# Designing a nanobody against an MmcQ-like protein

The target is an MmcQ-like protein: MPDAEDVRRIALSLPDTTEKVAWSMPTFRVAGKMFATLPEDETSIAVRCPKEERDELALAEPEKFWIAGHEAQFAWVRVRLAALEDEGELRDILADSWRQAAPPRLLEAHPRLGLPPEEARSGRSPRP

The starting nanobody, numbered sequentially along its chain: QVQLVETGGGLVQAGGSLRLSCAASGSLSNVLLMGWFRQAPGKEREFVATIYWSDGSTYYADSVKGRFTISRDNGKNMVYLQMHSLKPEDTAIYYCAAILDRDDAAPIEFDYWGQGTQVTVSS

The predicted pose of the binder on its target:
């Protein structure tokens, strides 16, 4: 199961990504724009997710995804690390959020990063 | 566009009280929340308090809970920080900040900042 060290390692492996502490927690930013946080208890992360998609995820997989009440008006979702199957799933979640924050020059340089595989490996579905 | 101007800073003795005001102007219909931050000399800017614009819900840093109260005036574009039981470690420049209600808004990432007002707490 992925942990806080895996989050830090994988997030910082994404292009032009830096870590900055804000409100006493690590935040991860691509070209300065925040795409993930690691709250103090290190059991979860928050990442960018369109509101309609996050609502569907939280309904379908509530053990893995939820919406913090004070964050309901933001296009962000909370993810429970202990509910993730492996580092590959964590990487996919972080990369998808990275793509939502990355400037056009990075999207052009990394056109497949953060997209679901078109011919996904067994057991993976396209992002909804 | 939103402009924020802080007032009410000054010199106060430890144990004293002070009320900061933040006057907001511009396109306020899309403000999601406002907050106060502070920065002591040589230190990082730190969170103090936030208030949701629509329903008035509040959140505080642990270091100020029970001593500081954030509020807004419903009939005016004003946000206040009432400070009680002030300590020398509360000495800082206090900044007002706002998050806009946009698709790409992030929690804790503020879009607009005021110029700041100095609070000095003497022993």
């Amino acid at each position: 199961m992925p942990d806080a060290e895996d989050v830090r390692r994988i997030a910082l492996s994404l292009p032009d990504t830096t870590e900055k502490v804000a409100w006493s927690m690590p935040t991860f930013r691509v070209a300065g724009k925040m795409f993930a946080t690691l709250p103090e208890d290190e059991t979860s992360i928050a990442v960018r997710c369109p509101k309609e998609e996050r609502d569907e995820l939280a309904l379908a997989e509530p053990e893995k995804f939820w919406i913090a009440g004070h964050e309901a008006q933001f296009a962000w979702v909370r993810v429970r690390l202990a509910a993730l199957e492996d580092e590959g799933e964590l990487r996919d979640i972080l990369a998808d959020s990275w793509r939502q924050a990355a400037p056009p020059r990075l999207l052009e340089a990394h056109p497949r990063l953060g997209l679901p595989p078109e011919e996904a490996r067994s057991g993976r579905s396209p992002r909804p | 566009q939103v402009q924020l101007v802080e007032t009410g800073g000054g010199l106060v003795q430890a144990g004293g009280s002070l009320r900061l005001s933040c006057a907001a102007s511009g396109s306020l219909s899309n403000v999601l929340l406002m907050g106060w931050f502070r920065q002591a000399p040589g230190k990082e800017r730190e969170f103090v308090a936030t208030i949701y614009w629509s329903d008035g819900s509040t959140y505080y840093a642990d270091s100020v809970k029970g001593r500081f109260t954030i509020s807004r005036d419903n009939g005016k574009n004003m946000v206040y920080l009432q400070m009680h039981s002030l300590k020398p470690e509360d000495t800082a420049i206090y900044y007002c900040a706002a998050i806009l209600d946009r698709d790409d808004a992030a929690p804790i990432e503020f879009d607009y900042w005021g110029q700041g007002t100095q609070v000095t707490v003497s022993s």

Every structure and outcome here is a computed prediction, and no binding has been measured.

## Ala106Trp

The binder's Ala106, in CDR3, rests against target Trp76. Can swapping it for tryptophan be regarded as beneficial for binding?

Prediction: No, it is detrimental. The mutant has no reliable docked position, perhaps because an indole ring needs more room than this spot offers. The starting design remains the parent sequence.

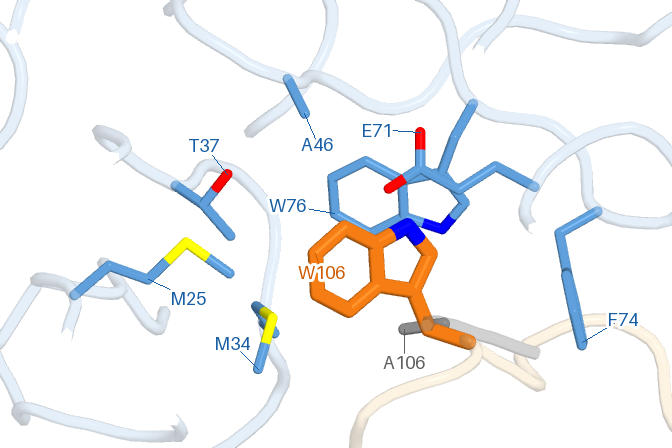
Ala106Trp near target Met34, Phe74 and Trp76, with the old side chain gray, the new one orange and target residues blue. Here and below, any dashes link polar atoms that lie close in one sampled model; the discussion ignores those that don't recur across predictions.

## Glu109Met and Phe110Ile

In CDR3, Glu109 forms a salt bridge with target Arg29 and touches target Met34, while Phe110 has no lasting contact. Could methionine and isoleucine here boost affinity?

Prediction: No, they likely reduce it. No dependable complex emerges. Methionine cannot form the salt bridge, a plausible cause, though either swap could contribute.

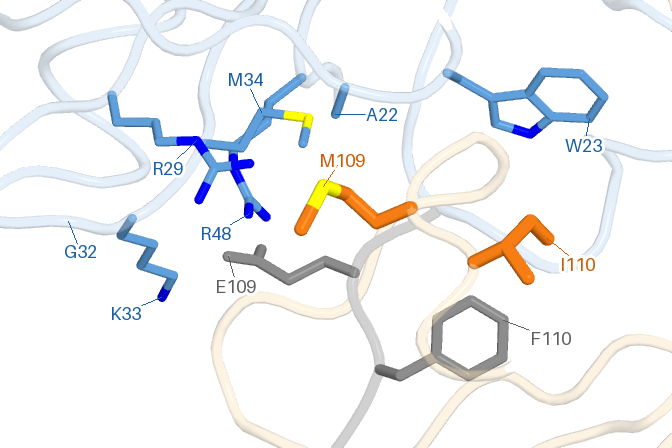
Glu109Met and Phe110Ile near target Trp23, Arg29 and Met34.

## Ile99Tyr and Phe110Gly

CDR3's Ile99 lies against target Phe74, and Phe110 is still without a steady partner. Should we expect tyrosine and glycine to leave binding intact, or change it?

Prediction: Leave it about intact. Tyr99 keeps the Phe74 contact, and Gly110 makes none. Binder Glu44 and Arg45 pick up contacts with target Trp23, Ser24 and Glu40, while binder Leu32 loses target Phe74 and binder Tyr52 loses its hydrogen bond to target His70. Gains and losses may cancel, and the parent sequence stays.

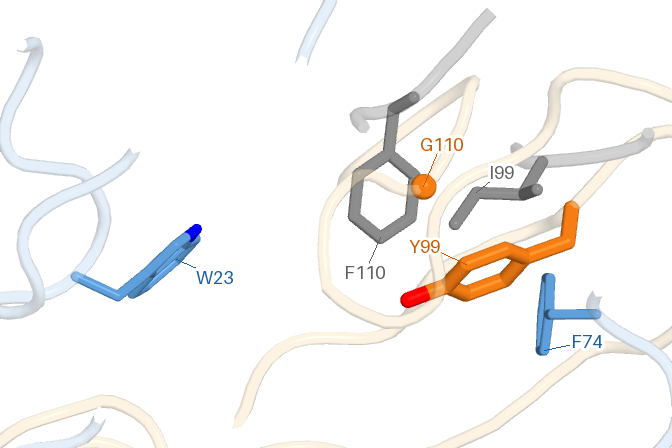
Ile99Tyr and Phe110Gly with target Trp23 and Phe74.

## Ile108Asn and Glu109Lys

CDR3's Ile108 nestles against target Trp23 and Met34, and Glu109 pairs with target Arg29. Do asparagine and lysine help the binder engage?

Prediction: No, they hinder it. The mutant's placement is uncertain. Asparagine brings an amide to a hydrophobic patch, and lysine would face arginine with a like charge. Either could be responsible.

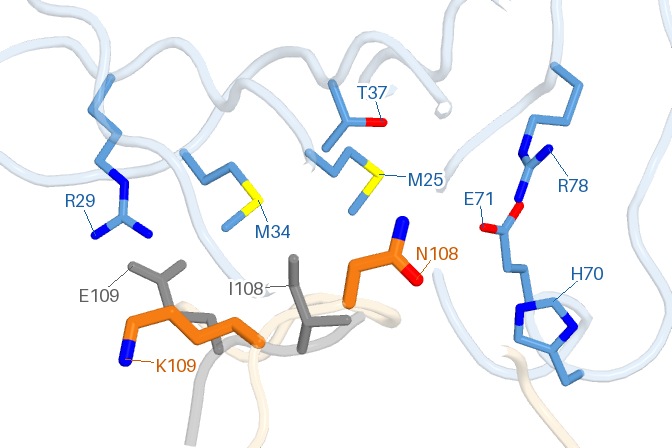
Ile108Asn and Glu109Lys near target Met25, Arg29 and Met34.

## Ile108Phe

Now only Ile108 changes, the binder residue touching target Trp23 and Met34. Could phenylalanine strengthen binding?

Prediction: Yes, it likely does. Phe108 lies against target Trp23 and His70 and makes a backbone hydrogen bond to Trp23, while binder Tyr59 gains one to the backbone of target Gly69. The ring probably suits its aromatic neighbours. This mutant becomes the parent sequence.

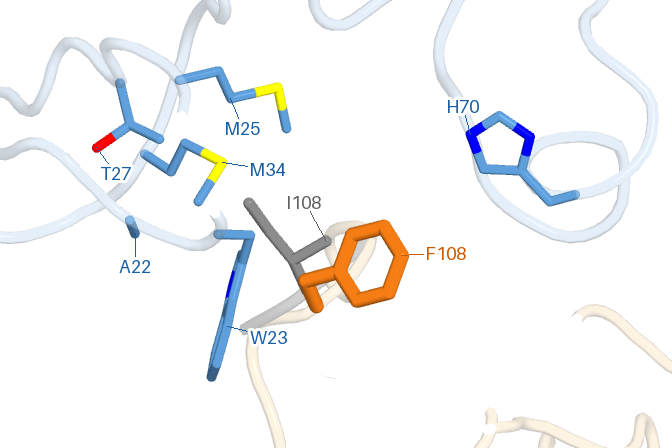
Ile108Phe among target Trp23, Met25, Met34 and His70.

## Leu33Ala and Ala105Pro

Leu33 in CDR1 and Ala105 in CDR3 both touch target Phe74. Should we expect alanine and proline, respectively, to preserve binding or change it?

Prediction: Change it, much for the better. Pro105 stays against Phe74, Ala33 lets go, and the binder shifts. Its Phe47 reaches target Trp23, and its Ser54 hydrogen-bonds to the backbone of target Gly69 and His70. Binder Tyr52 and Tyr59 lose their earlier hydrogen bonds, and Tyr52 leaves target Gln73.

Proline may stiffen CDR3, and alanine may make room for the shift, but their effects cannot be separated. Both enter the parent sequence.

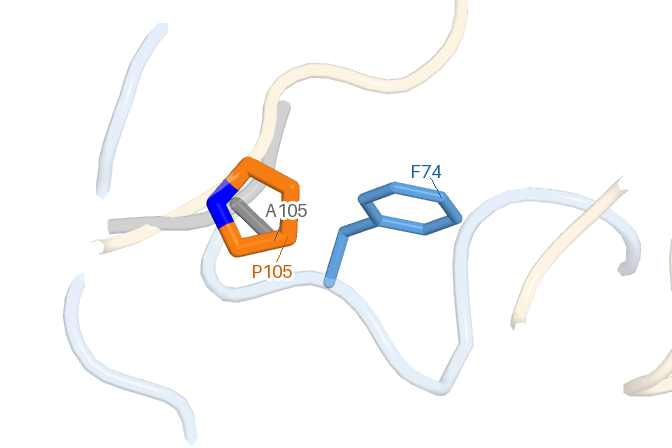
Ala105Pro beside target Phe74.

## Leu32Arg and Phe108Tyr

CDR1's Leu32 contacts target Gln73 and Phe74, and CDR3's Phe108 now sits against target Trp23 and Met25. Can arginine and tyrosine be considered beneficial?

Prediction: No, they are highly detrimental. No binding mode stands out. Each swap adds a charged or polar group to a largely hydrophobic contact, which may be costly to bury.

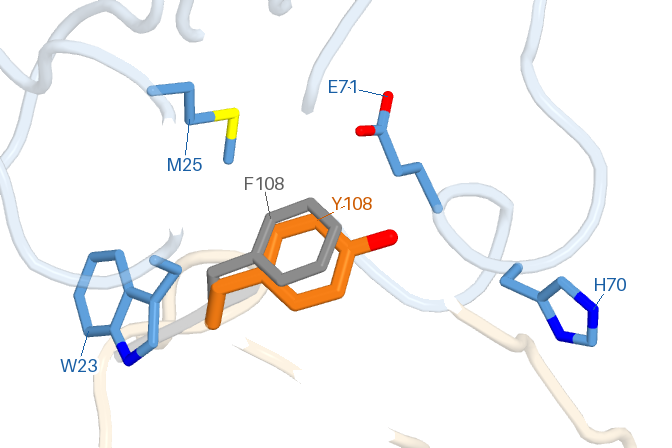
Phe108Tyr near target Trp23, Met25, His70 and Glu71.

## Tyr52Arg and Tyr59Lys

In CDR2, Tyr52 lies against target His70 and Phe74, while Tyr59 touches His70 and hydrogen-bonds to it. Could arginine and lysine raise affinity?

Prediction: No, they likely lower it sharply. Arg52 touches target His70 and Gln73 and bonds to the backbone of target Gly69, but loses Phe74. Lys59 holds nothing steadily, and binder Ser54 loses its contacts, although binder Phe108 gains His70. Flexible, charged chains seem poor substitutes for the two rings.

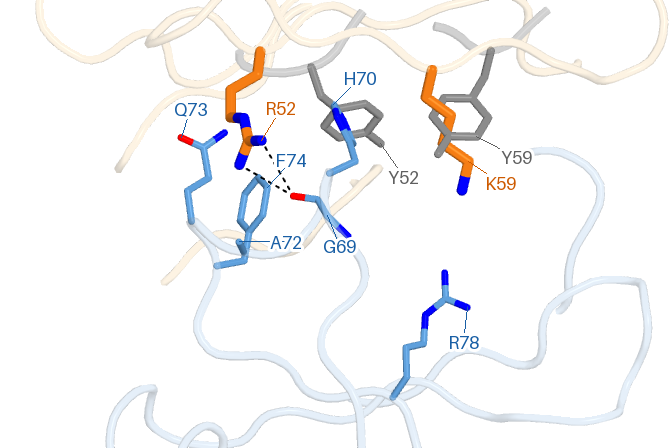
Tyr52Arg and Tyr59Lys near target Gly69, His70, Gln73 and Phe74.

## Tyr52Asn and Phe110Leu

Binder Tyr52 spans target His70 and Phe74, and in this parent sequence binder Phe110 touches target Trp23. Will asparagine and leucine leave binding as it is?

Prediction: No, they change it greatly for the worse. The mutant cannot be placed with confidence. Both swaps remove a ring from an aromatic partner, so lost packing is a reasonable guess.

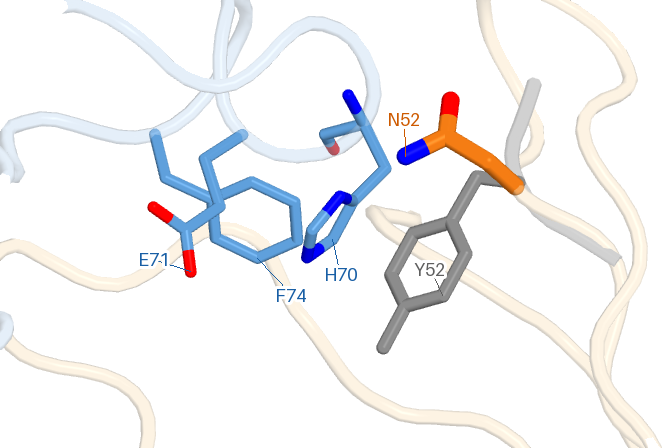
Tyr52Asn, laid onto the parent sequence's pose, with target His70, Glu71 and Phe74.

## Pro105Leu and Phe108Trp

In CDR3, Pro105 meets target Phe74, and Phe108 meets target Trp23 and Met25. Are the larger leucine and tryptophan an advantage?

Prediction: No, they are a severe disadvantage. The docking becomes unreliable. Leucine removes proline's backbone restraint and tryptophan may crowd its site, but we cannot apportion the loss.

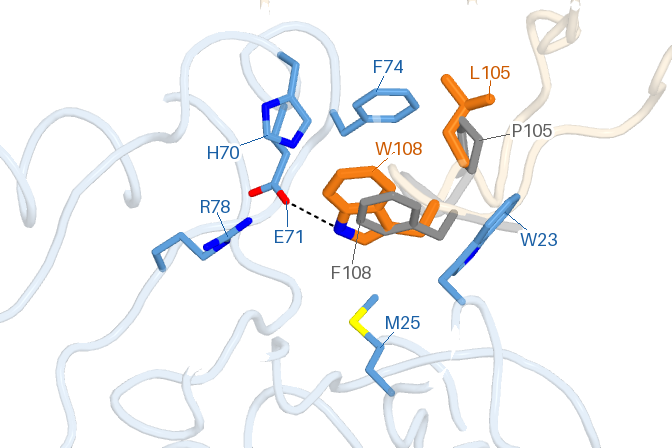
Pro105Leu and Phe108Trp near target Trp23, Met25, His70 and Phe74.

## Pro107Tyr and Glu109Trp

CDR3's Pro107 fits against target Glu71, Phe74 and Trp76, while Glu109 pairs with target Arg29 and touches target Met34. Could tyrosine and tryptophan tighten binding?

Prediction: No, they likely weaken it drastically. No trustworthy arrangement appears. Tyrosine may be too big for proline's niche, and tryptophan gives up the charge that complements Arg29.

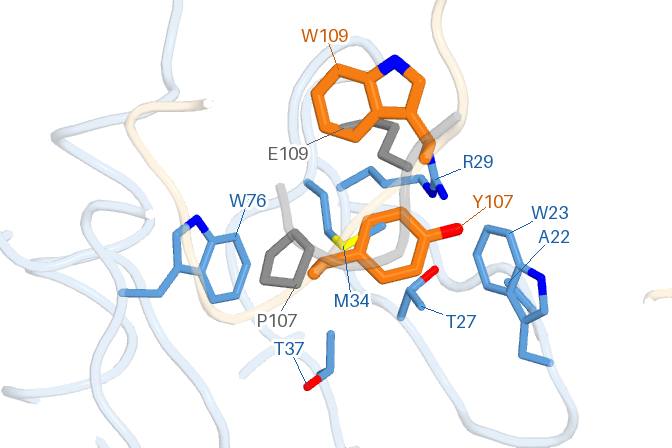
Pro107Tyr and Glu109Trp, laid onto the parent sequence's pose, near target Trp23, Arg29, Met34 and Trp76.

## Asp55Gly and Ala106Asp

CDR2's Asp55 touches target Gly69 and His70, hydrogen-bonding to the latter's backbone. CDR3's Ala106 lies against target Met34 and Trp76. Should we expect glycine and aspartate to maintain binding or alter it?

Prediction: Alter it, much for the worse. The mutant has no well-defined placement. Glycine removes a side chain from the interface and aspartate puts charge against hydrophobic residues, and either might do the damage.

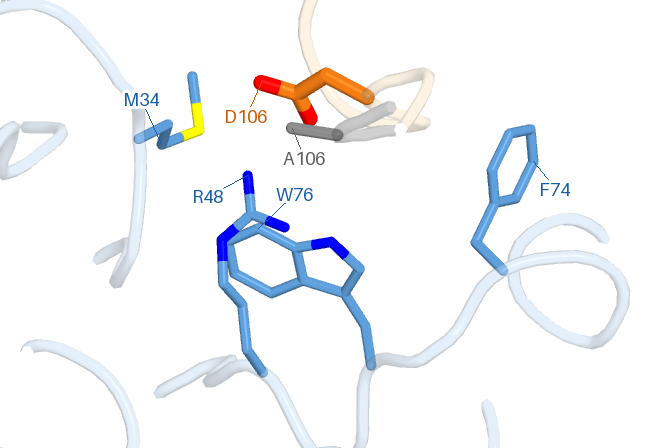
Ala106Asp near target Met34, Arg48, Phe74 and Trp76.

## Tyr52Glu and Phe108Tyr

Binder Tyr52 rests on target His70 and Phe74, and binder Phe108 on target Trp23 and Met25. Would glutamate and tyrosine benefit the interaction?

Prediction: No, they harm it badly. The complex is left uncertain. Glutamate probably cannot replace the ring's packing. Tyr108 has now appeared in two poor mutants, but never alone, so its share is unknown.

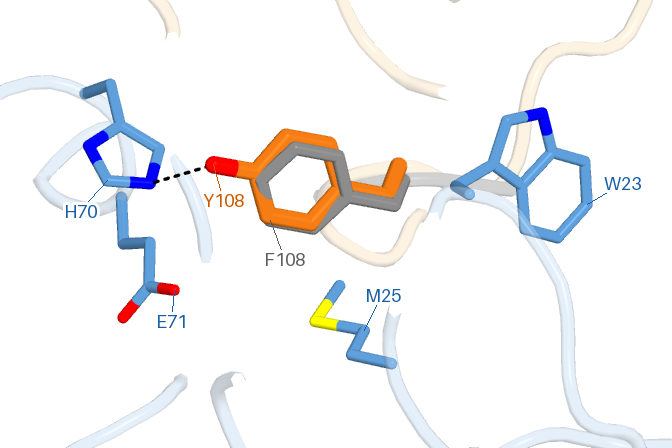
Phe108Tyr with target Trp23, Met25, His70 and Glu71.

## Ser54Gln and Asp55Thr

In CDR2, Ser54 hydrogen-bonds to the backbone of target Gly69 and His70 and touches target Gln73. Asp55 contacts Gly69 and bonds to His70. Could glutamine and threonine boost affinity?

Prediction: No, they likely reduce it. Gln54 keeps only the Gln73 contact, and Thr55 merely grazes Gly69 and His70. Binder Leu32 gains a backbone hydrogen bond to Gln73, but this apparently does not offset the looser hold of the two positions together.

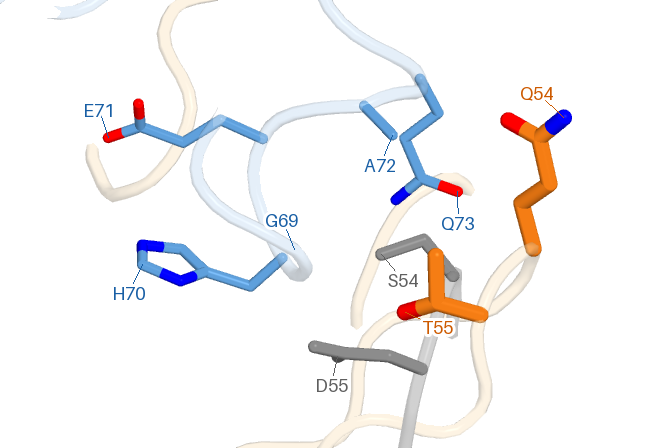
Ser54Gln and Asp55Thr beside target Gly69, His70 and Gln73.

## Ser54Ala and Phe108Thr

Binder Ser54 has its two hydrogen bonds to the target's Gly69 and His70 backbone, and binder Phe108 contacts target Trp23 and Met25. Should we expect alanine and threonine to leave binding intact, or change it?

Prediction: Change it, for the better. Ala54 loses both bonds but still touches target Gln73, and Thr108 keeps both of its partners. The contacts do not explain the gain, though they suggest that neither serine's bonds nor the ring is essential. Both swaps join the parent sequence.

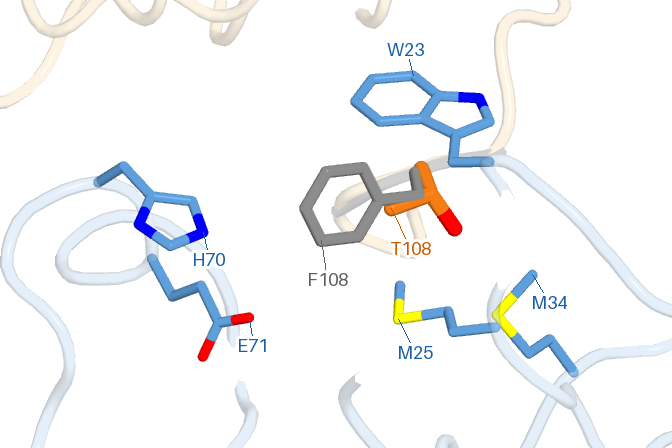
Phe108Thr near target Trp23, Met25 and Met34.

## Tyr52His

CDR2's Tyr52 still bridges target His70 and Phe74. Can histidine, another aromatic residue, be regarded as beneficial?

Prediction: No, it is strongly detrimental. His52 touches and hydrogen-bonds to target Gln73, abandoning both former partners. The binder shifts: its Trp113 reaches target Trp23, but its Phe47, Ala54 and Asp55 lose contact with target Trp23, Gln73 and Gly69, respectively. This lone swap suggests that tyrosine's larger, less polar ring helps hold the binder in place.

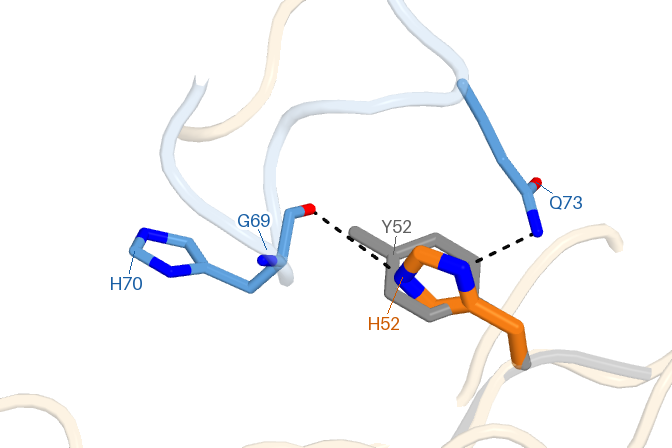
Tyr52His, with the old binder laid onto the new pose, near target Gly69, His70 and Gln73.

## The final design

The best design is the Ser54Ala and Phe108Thr mutant, which differs from the start by Leu33Ala, Ser54Ala, Ala105Pro and Ile108Thr. It is predicted to bind far better than the start, with moderate confidence in the modelled interface.

Its sequence is: QVQLVETGGGLVQAGGSLRLSCAASGSLSNVLAMGWFRQAPGKEREFVATIYWADGSTYYADSVKGRFTISRDNGKNMVYLQMHSLKPEDTAIYYCAAILDRDDPAPTEFDYWGQGTQVTVSS

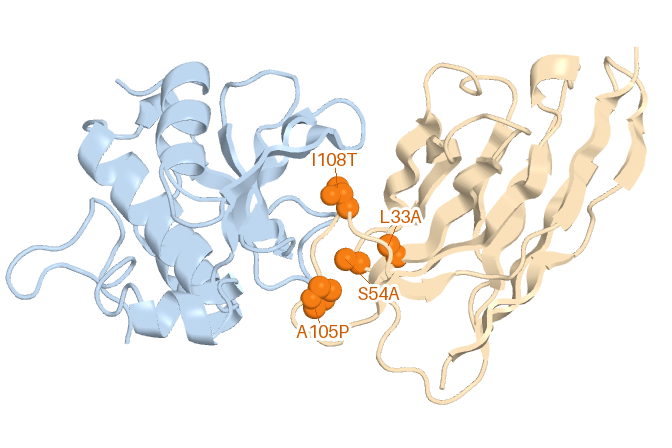
The whole final complex, with the target pale blue, the binder pale orange and the side chains that differ from the start as orange spheres.

## What does this target want from a binder?

The predictions favor compact, nonpolar CDR3 residues against the target's hydrophobic surface: Pro105 at Phe74, Ala106 at Met34 and Trp76, and Pro107 at Glu71, Phe74 and Trp76. Acidic residues flank them, with binder Asp104 pairing with target Lys33 and binder Glu109 with target Arg29. Binder Leu32 and Ile99 also cover target Phe74, while binder Phe47, Thr50, Thr108 and Phe110 gather around target Trp23. Position 108 accommodates phenylalanine or, alongside Ala54, threonine.

In CDR2, the predictions favor tyrosine at 52, spanning target His70 and Phe74, and a small residue at 54. Binder Asp55 and Tyr59 supply hydrogen bonds to His70.

They argue most directly against tryptophan at binder position 106 and histidine at 52. Paired swaps also caution against other replacements of Tyr52, losing the acid at 109, enlarging either proline, and putting charge on hydrophobic contacts.